# An antibody Fv against an ACT domain-containing protein

The starting design is an antibody Fv that sits across the β-strands of an ACT domain-containing protein from Nitrososphaerota. All structures and effects described here come from prediction, and real binding may differ.

Target: MSRRRLLVRLSNSYEAVLKLLLFAKQGRISLRELHLKSDDDEISAEMVVEAPPEKVDWFVKKASGSPIVIECRSLE

Starting design: VH: EVQLQQSGPELVKPGASVKISCKASGYTDDMTFIHWVKQSHGKSLEWVGYTYASWGHIGYNQKFKSKATLTLDNSSRTAYMELRSLTSEDSAVYYCVRSSPPFPFSGKAYWGQGTTLTVSS VL: DIKMTQSPSSMYASLGERVTITCKASQGIKNFLSWFQQKPGKSPKTLIYRATKLKDGVPSRFSGSGSGQDYSLTISSLEYEDMGIYYCLQTHELPATFGAGTKLELK

Predicted starting complex, target first:
Amino acid sequence: MSRRRLLVRLSNSYEAVLKLLLFAKQGRISLRELHLKSDDDEISAEMVVEAPPEKVDWFVKKASGSPIVIECRSLE
Amino acid sequence: EVQLQQSGPELVKPGASVKISCKASGYTDDMTFIHWVKQSHGKSLEWVGYTYASWGHIGYNQKFKSKATLTLDNSSRTAYMELRSLTSEDSAVYYCVRSSPPFPFSGKAYWGQGTTLTVSS
Amino acid sequence: DIKMTQSPSSMYASLGERVTITCKASQGIKNFLSWFQQKPGKSPKTLIYRATKLKDGVPSRFSGSGSGQDYSLTISSLEYEDMGIYYCLQTHELPATFGAGTKLELK
């Protein structure tokens, strides 16, 4: 169980944000902080999560494979 | 319209240190990377490291970890790179580069004008 | 470290010609690749990010393609202002690494 900081770039839509949160729910990721900022065509997200490293890795892969998630990366 | 203004050219002696500044303007949020890039004459570009304003996070290319110290004064939106124990191999143009998350250069990037460092005896 | 092999190192091309520049990564980089243009005495300018996405204000004659280890920058019809040095950059893994550059000259 570790605290991880994730940076996410999303399409500018409610669906993208909802899908990101659904992936976190599916992975049983404990969401501690979520900060979103909207640009004209994209959303930037800062996520602070707590979960075992394996679950965080799964979440990053799952999000990165979705067409409405532009990028998702763990910042060490 | 993002603008990055770097400090002026430096001429220094071997063994000295130098601190190069990079002031960012035109933005109001802290979800911002500032990267540093070295361009040596006749060589390709090399990534030095970054600062991330929102979390105060700093990352280094291991090649430069003993040479460079990166800092950020978020209140003035100014990033600094200090280069120490200078040799002629440190002579180069140094760029700061602003990018959006999530990772170095993976978003849209804006380059500073460059700072020429000359290390000469 | 991921090595980026950029080809050619230099080339001559005529106005209106289709130009292709390539970068090969030493391993898969999952489209985390950017293309930059640098003119003499100027800082680099971003053209393409995430392998295929055109930065705002960059002419549509520029396009990026590729996947895995192999990526290309294409100029569909060369214009006078396109002369300069082109670099690729991978950001899949730290340290971020650049190609050695391609010098594009007229004629």

HC and LC mark the binder's heavy and light chains, each numbered sequentially; residues without a prefix are the target's. HC CDR-H1 lies by Lys37, CDR-H2 covers Leu7, Glu46 and Leu75, and CDR-H3 reaches Arg9, Glu71 and Arg73, with the light chain alongside. Each trial is compared with the reference, the best design so far, initially this one.

## HC Tyr52→Lys, HC Pro102→Tyr, LC Tyr49→Leu, LC Arg50→Thr

Would these replacements change predicted binding? Yes, it becomes much weaker. In the reference, HC Tyr52 rests on Leu7 and Leu75 and hydrogen-bonds to Glu46, while LC Arg50 pairs with Glu42. The variant has no reliable pose, so its contacts cannot identify a cause.

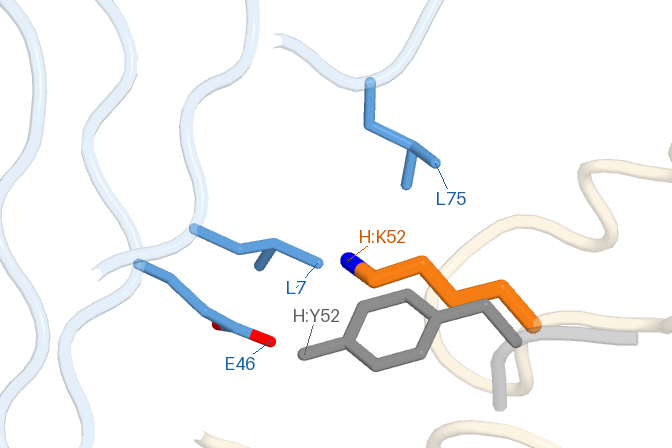
HC Tyr52→Lys is overlaid on the reference pose near Leu7, Glu46 and Leu75, with the old side chain gray, the new orange and target residues blue. In every panel, a dashed line is a polar contact in that particular model; the text counts only contacts that most of the models share.

## HC Phe33→Tyr, HC Pro101→Val, LC Phe32→His

Assume these are introduced. Is binding predicted to drop? Yes. HC Tyr33 keeps the Leu7 contact, but HC Val101 leaves Leu7 and only grazes Arg9 and Glu42. LC His32 moves from Glu71 to Ile70. Losing a rigid proline may loosen CDR-H3.

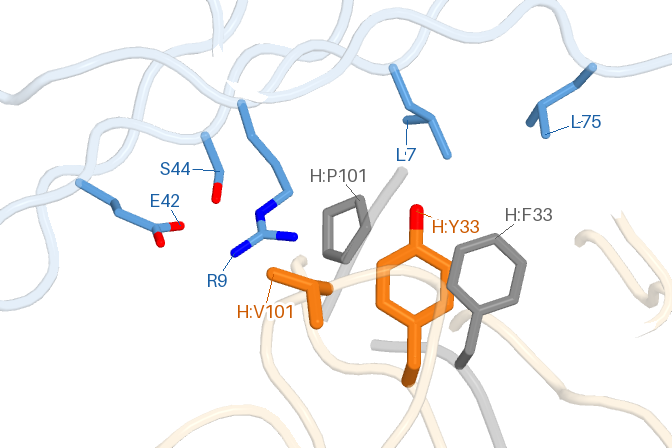
HC Pro101→Val and HC Phe33→Tyr appear with Leu7, Arg9 and Glu42.

## HC Asp29→Asn, HC Tyr52→Arg, HC Ser100→Tyr, HC Phe103→Ala

Would this set help or hurt the modelled interaction? It hurts greatly, and no dependable pose emerges. Neutralizing HC Asp29 removes the charge that pairs with Lys37, and alanine lacks the ring HC Phe103 lays against Arg73; either could contribute.

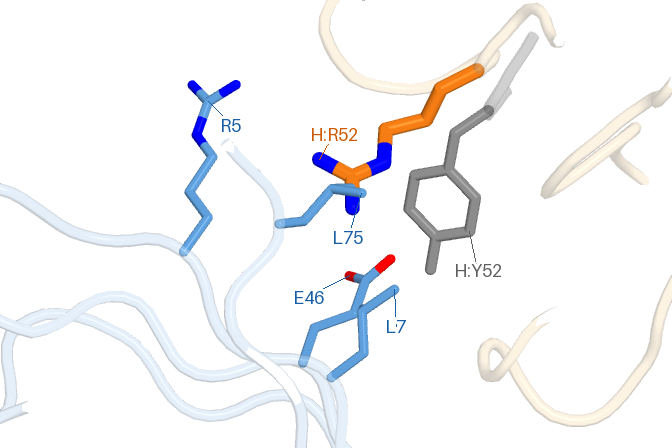
HC Tyr52→Arg is overlaid on the reference pose near Leu7, Glu46 and Leu75.

## HC Met31→Tyr, HC Tyr50→Trp, HC Tyr52→Phe

Do these make the binder stick better? No, predicted binding is far worse, and the placement is uncertain. HC Phe52 lacks the hydroxyl for bonding to Glu46, while the other replacements add bulk where the reference meets Lys37 and Leu75.

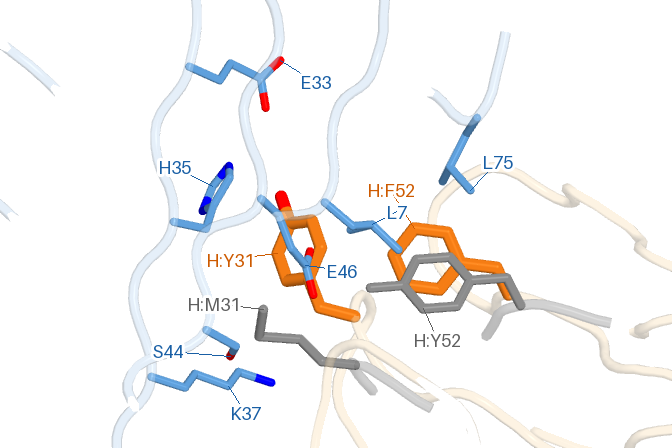
HC Met31→Tyr and HC Tyr52→Phe appear with Leu7, Lys37 and Glu46.

## HC Tyr52→Glu, HC Pro102→Phe, HC Phe103→Trp, LC Thr91→Leu

Would swapping the reference for this variant improve our hit? No, it is a large predicted setback, without a trustworthy pose. HC Glu52 could repel Glu46, and bigger CDR-H3 rings might crowd the strand around Leu7.

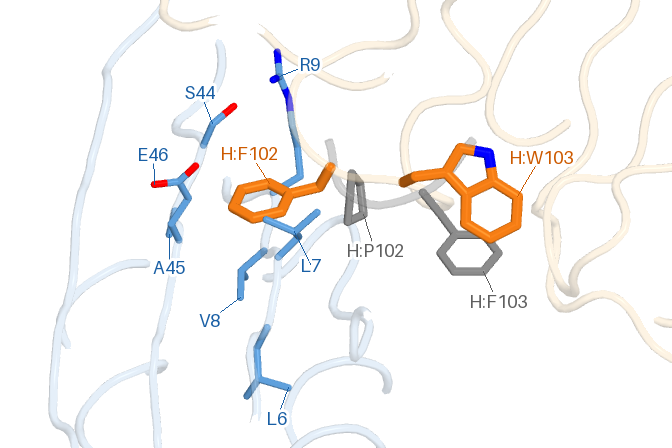
HC Pro102→Phe and HC Phe103→Trp are overlaid on the reference pose near Leu7, Val8 and Arg9.

## HC Met31→Tyr, HC Pro102→Trp, LC Phe32→Tyr

Is this variant predicted to bind more tightly than the reference? No, less tightly, and its pose is unresolved. All three replacements enlarge residues already touching the target, so crowding is plausible.

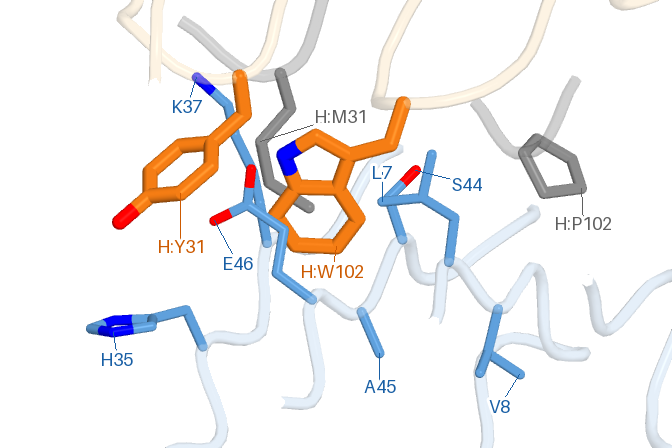
HC Pro102→Trp and HC Met31→Tyr are overlaid on the reference pose near Leu7, Lys37 and Glu46.

## HC Trp55→His, HC His57→Ile, HC Lys108→Ser, LC His92→Ile

Would these leave the binder binding any differently? Yes, more weakly in the prediction, with no settled pose. HC Trp55 spans Arg5, Leu7, Glu46, Val48 and Leu75, a largely nonpolar patch that a smaller, polar histidine probably covers poorly.

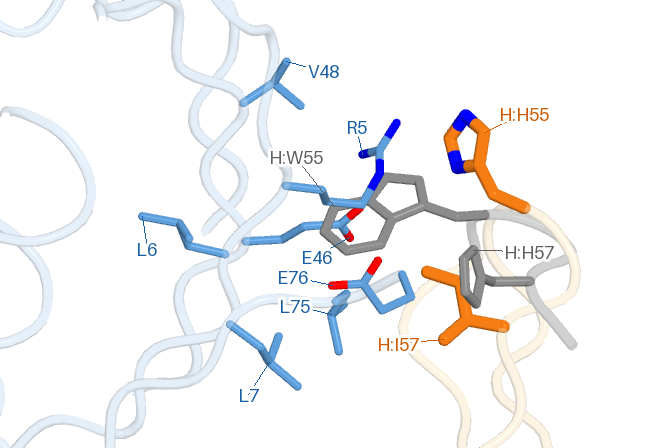
HC Trp55→His and HC His57→Ile appear with Leu7, Val48, Leu75 and Glu76.

## HC Ser100→Arg, HC Phe103→Leu, HC Pro104→Asp

Suppose these are made. Is binding predicted to drop? No, it is predicted to rise, and this variant becomes the reference. Where serine only brushed Arg9, HC Arg100 makes a backbone hydrogen bond with it and a salt bridge to the loop residue Asp39. HC Leu103 retains the Arg73 contact and adds a backbone hydrogen bond with Glu71. These gains apparently outweigh placing HC Asp104 near the like-charged Glu71.

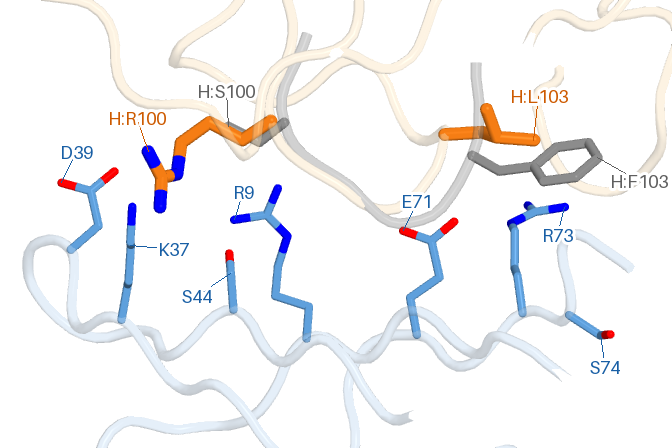
HC Ser100→Arg and HC Phe103→Leu appear with Arg9, Asp39, Glu71 and Arg73.

## HC Phe33→Val, HC Asp104→Gln, HC Ala109→Asp

Would these help or hurt? They are predicted to hurt badly. HC Val33 loses phenylalanine's contacts with Leu7 and Leu75, and HC Asp109 stays clear of the target. HC Gln104 trades a charge conflict for packing against Glu71 and Arg73, yet that does not rescue the combination.

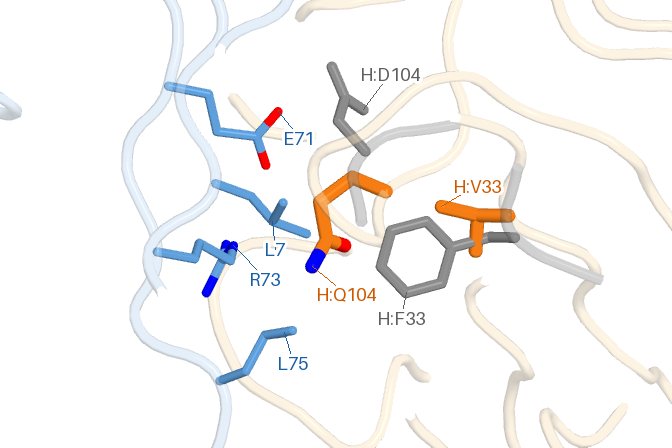
HC Asp104→Gln and HC Phe33→Val appear with Leu7, Glu71, Arg73 and Leu75.

## HC Phe33→Trp, HC Lys108→Thr, LC Arg50→Ala

Does this combination make the binder stick better? No, computed binding is far worse, and the pose is unreliable. In the reference, HC Lys108 pairs with Asp40 and LC Arg50 touches Ile70. Removing two positive charges beside an acidic stretch may be costly, as may tryptophan's bulk.

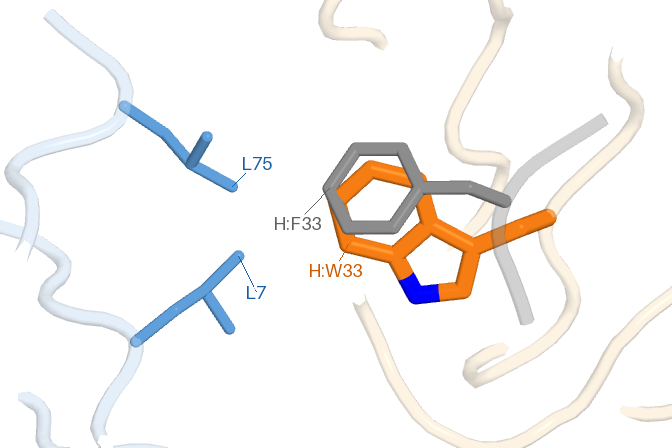
HC Phe33→Trp appears with Leu7 and Leu75.

## HC Thr32→Val

Would adopting this variant improve our hit? Yes, it is a predicted improvement and becomes the reference. Neither residue touches the target steadily, but HC Arg100 gains packing against Arg9 and a salt bridge to Glu42. Exchanging a hydroxyl for a methyl group may act indirectly, by adjusting how the loops sit.

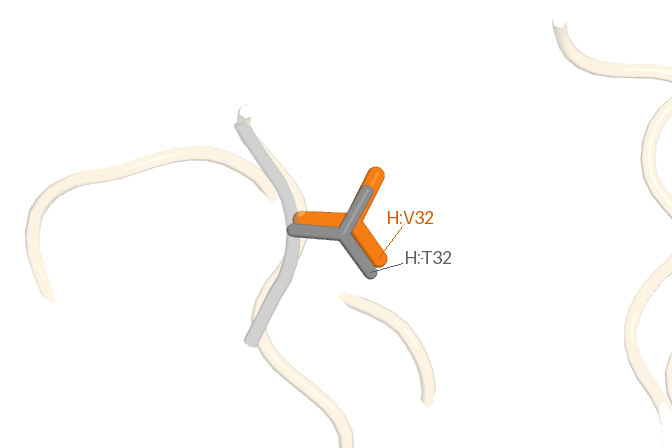
HC Thr32→Val appears with no target residue close enough to draw.

## HC Arg100→Tyr

Is this variant expected to bind more tightly than the reference? No, far less tightly. Tyrosine touches Lys37 and hydrogen-bonds to Ser44, but gives up the salt bridges to Asp39 and Glu42. HC Pro101 also loses its Leu7 contact and backbone bond with Arg9. This isolated replacement suggests that a long, positive side chain anchors CDR-H3, even with Arg9 nearby.

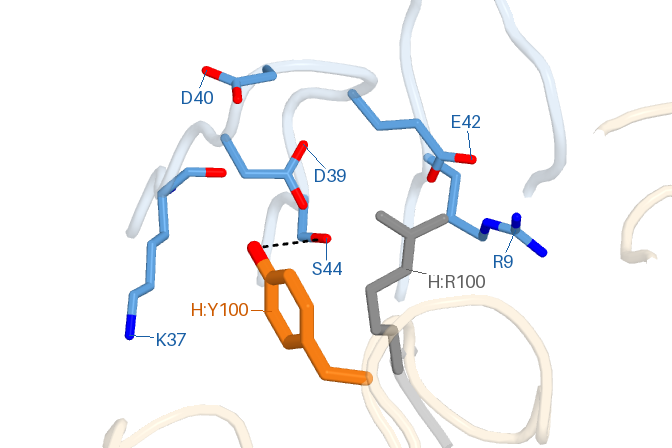
HC Arg100→Tyr appears with Lys37, Asp39, Glu42 and Ser44.

## HC Met31→Tyr, HC Asp104→Pro, LC Phe32→Trp

Would these alter predicted binding? Yes, it is much weaker. LC Trp32 gains a hydrogen bond to Glu71, but HC Tyr31 keeps only Glu46, losing His35 and Lys37, and HC Pro104 makes no steady contact. HC Arg100 loses Glu42 and approaches the like-charged Lys37, which may explain part of the decline.

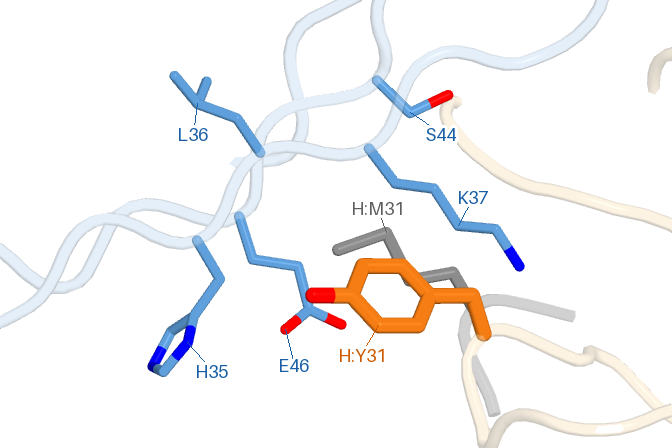
HC Met31→Tyr appears with His35, Lys37 and Glu46.

## HC Asp29→Ile, HC Tyr50→Met, HC Tyr52→Ile, LC Arg50→His

Assume these are introduced. Is binding predicted to drop? Yes, sharply, leaving no credible pose. The replacements remove groups that form salt bridges with Lys37 and Glu42 and a hydrogen bond with Glu46, so lost polar pairing is a likely reason.

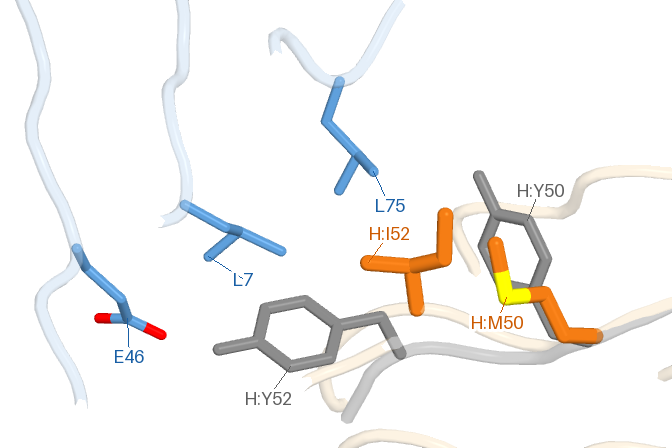
HC Tyr52→Ile and HC Tyr50→Met are overlaid on the reference pose near Leu7, Glu46 and Leu75.

## HC Asp30→Thr, HC Phe33→Leu, HC Ser106→Gly, HC Ala109→Asp

Would these help or hurt? They help in the prediction, giving a new reference. None of the new residues touches the target steadily, and HC Leu33 gives up Leu7 and Leu75. HC Leu103 regains its backbone bond with Glu71, but the contacts hardly explain the gain. Neither losing the HC Phe33 contacts nor adding HC Asp109, both seen in an earlier setback, is necessarily harmful.

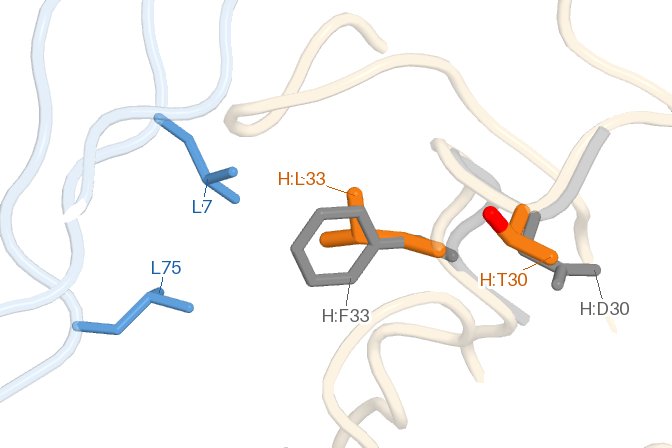
HC Phe33→Leu and HC Asp30→Thr appear with Leu7 and Leu75.

## HC Met31→Phe

Does this replacement make the binder stick better? No, predicted binding worsens. Both side chains touch His35, Lys37, Ser44 and Glu46, so the contacts offer no explanation. Flexible methionine may fit better than a rigid ring, consistent with the setbacks involving tyrosine here.

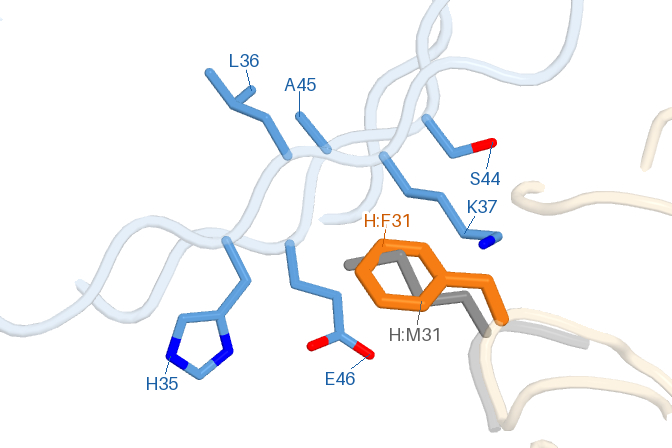
HC Met31→Phe appears with His35, Lys37, Ser44 and Glu46.

## HC Pro102→Ala

Would switching to this variant improve our hit? No, it is a predicted setback. Proline touches Leu7, Val8, Arg9, Glu71 and Arg73; alanine keeps only Arg9. The backbone bonds from HC Pro101 and HC Leu103 also disappear. Proline's compact ring probably both fills the site and shapes the loop, which neither alanine nor the aromatics tried earlier can do.

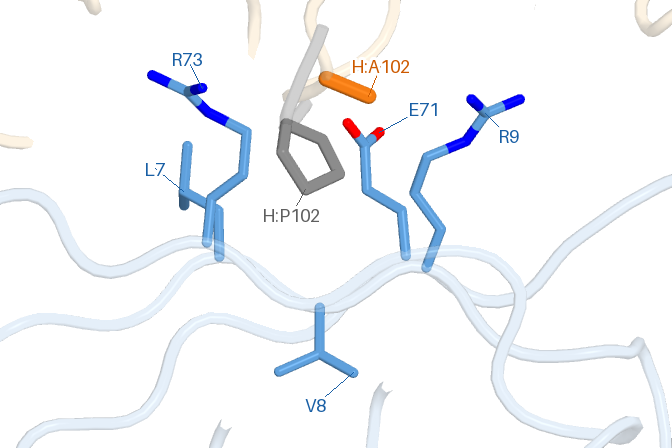
HC Pro102→Ala appears with Leu7, Val8, Arg9, Glu71 and Arg73.

## What this target wants from a binder

The best design carries HC Asp30→Thr, Thr32→Val, Phe33→Leu, Ser100→Arg, Phe103→Leu, Pro104→Asp, Ser106→Gly and Ala109→Asp, with the LC unchanged. It is predicted to bind far better than the start, with a confidently modelled interface.

Final design: VH: EVQLQQSGPELVKPGASVKISCKASGYTDTMVLIHWVKQSHGKSLEWVGYTYASWGHIGYNQKFKSKATLTLDNSSRTAYMELRSLTSEDSAVYYCVRSRPPLDFGGKDYWGQGTTLTVSS VL: DIKMTQSPSSMYASLGERVTITCKASQGIKNFLSWFQQKPGKSPKTLIYRATKLKDGVPSRFSGSGSGQDYSLTISSLEYEDMGIYYCLQTHELPATFGAGTKLELK

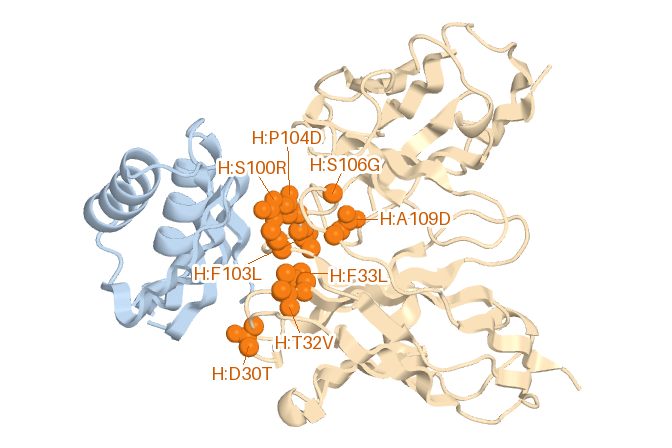
The final complex shows the target in pale blue, the binder in pale orange and side chains differing from the start as orange spheres.

Single replacements give the firmest advice. The predictions favor positive HC Arg100 reaching Asp39 and Glu42, compact HC Pro102 against the strands, flexible HC Met31 beside Lys37, and nonpolar HC Val32 behind the interface.

With less certainty, they favor HC Tyr52 and HC Trp55 covering Leu7 and Glu46. Every variant replacing HC Tyr52 fares far worse, though always with other changes. The best design also pairs HC Asp29 with Lys37, HC Asp104 with Arg9 and LC Arg50 with Glu42, while HC Pro101 and HC Leu103 make backbone bonds with Arg9 and Glu71.

The predictions argue against aromatic side chains at HC 31, 100 and 102, against trimming HC Pro102, and against removing charges that have partners on the target.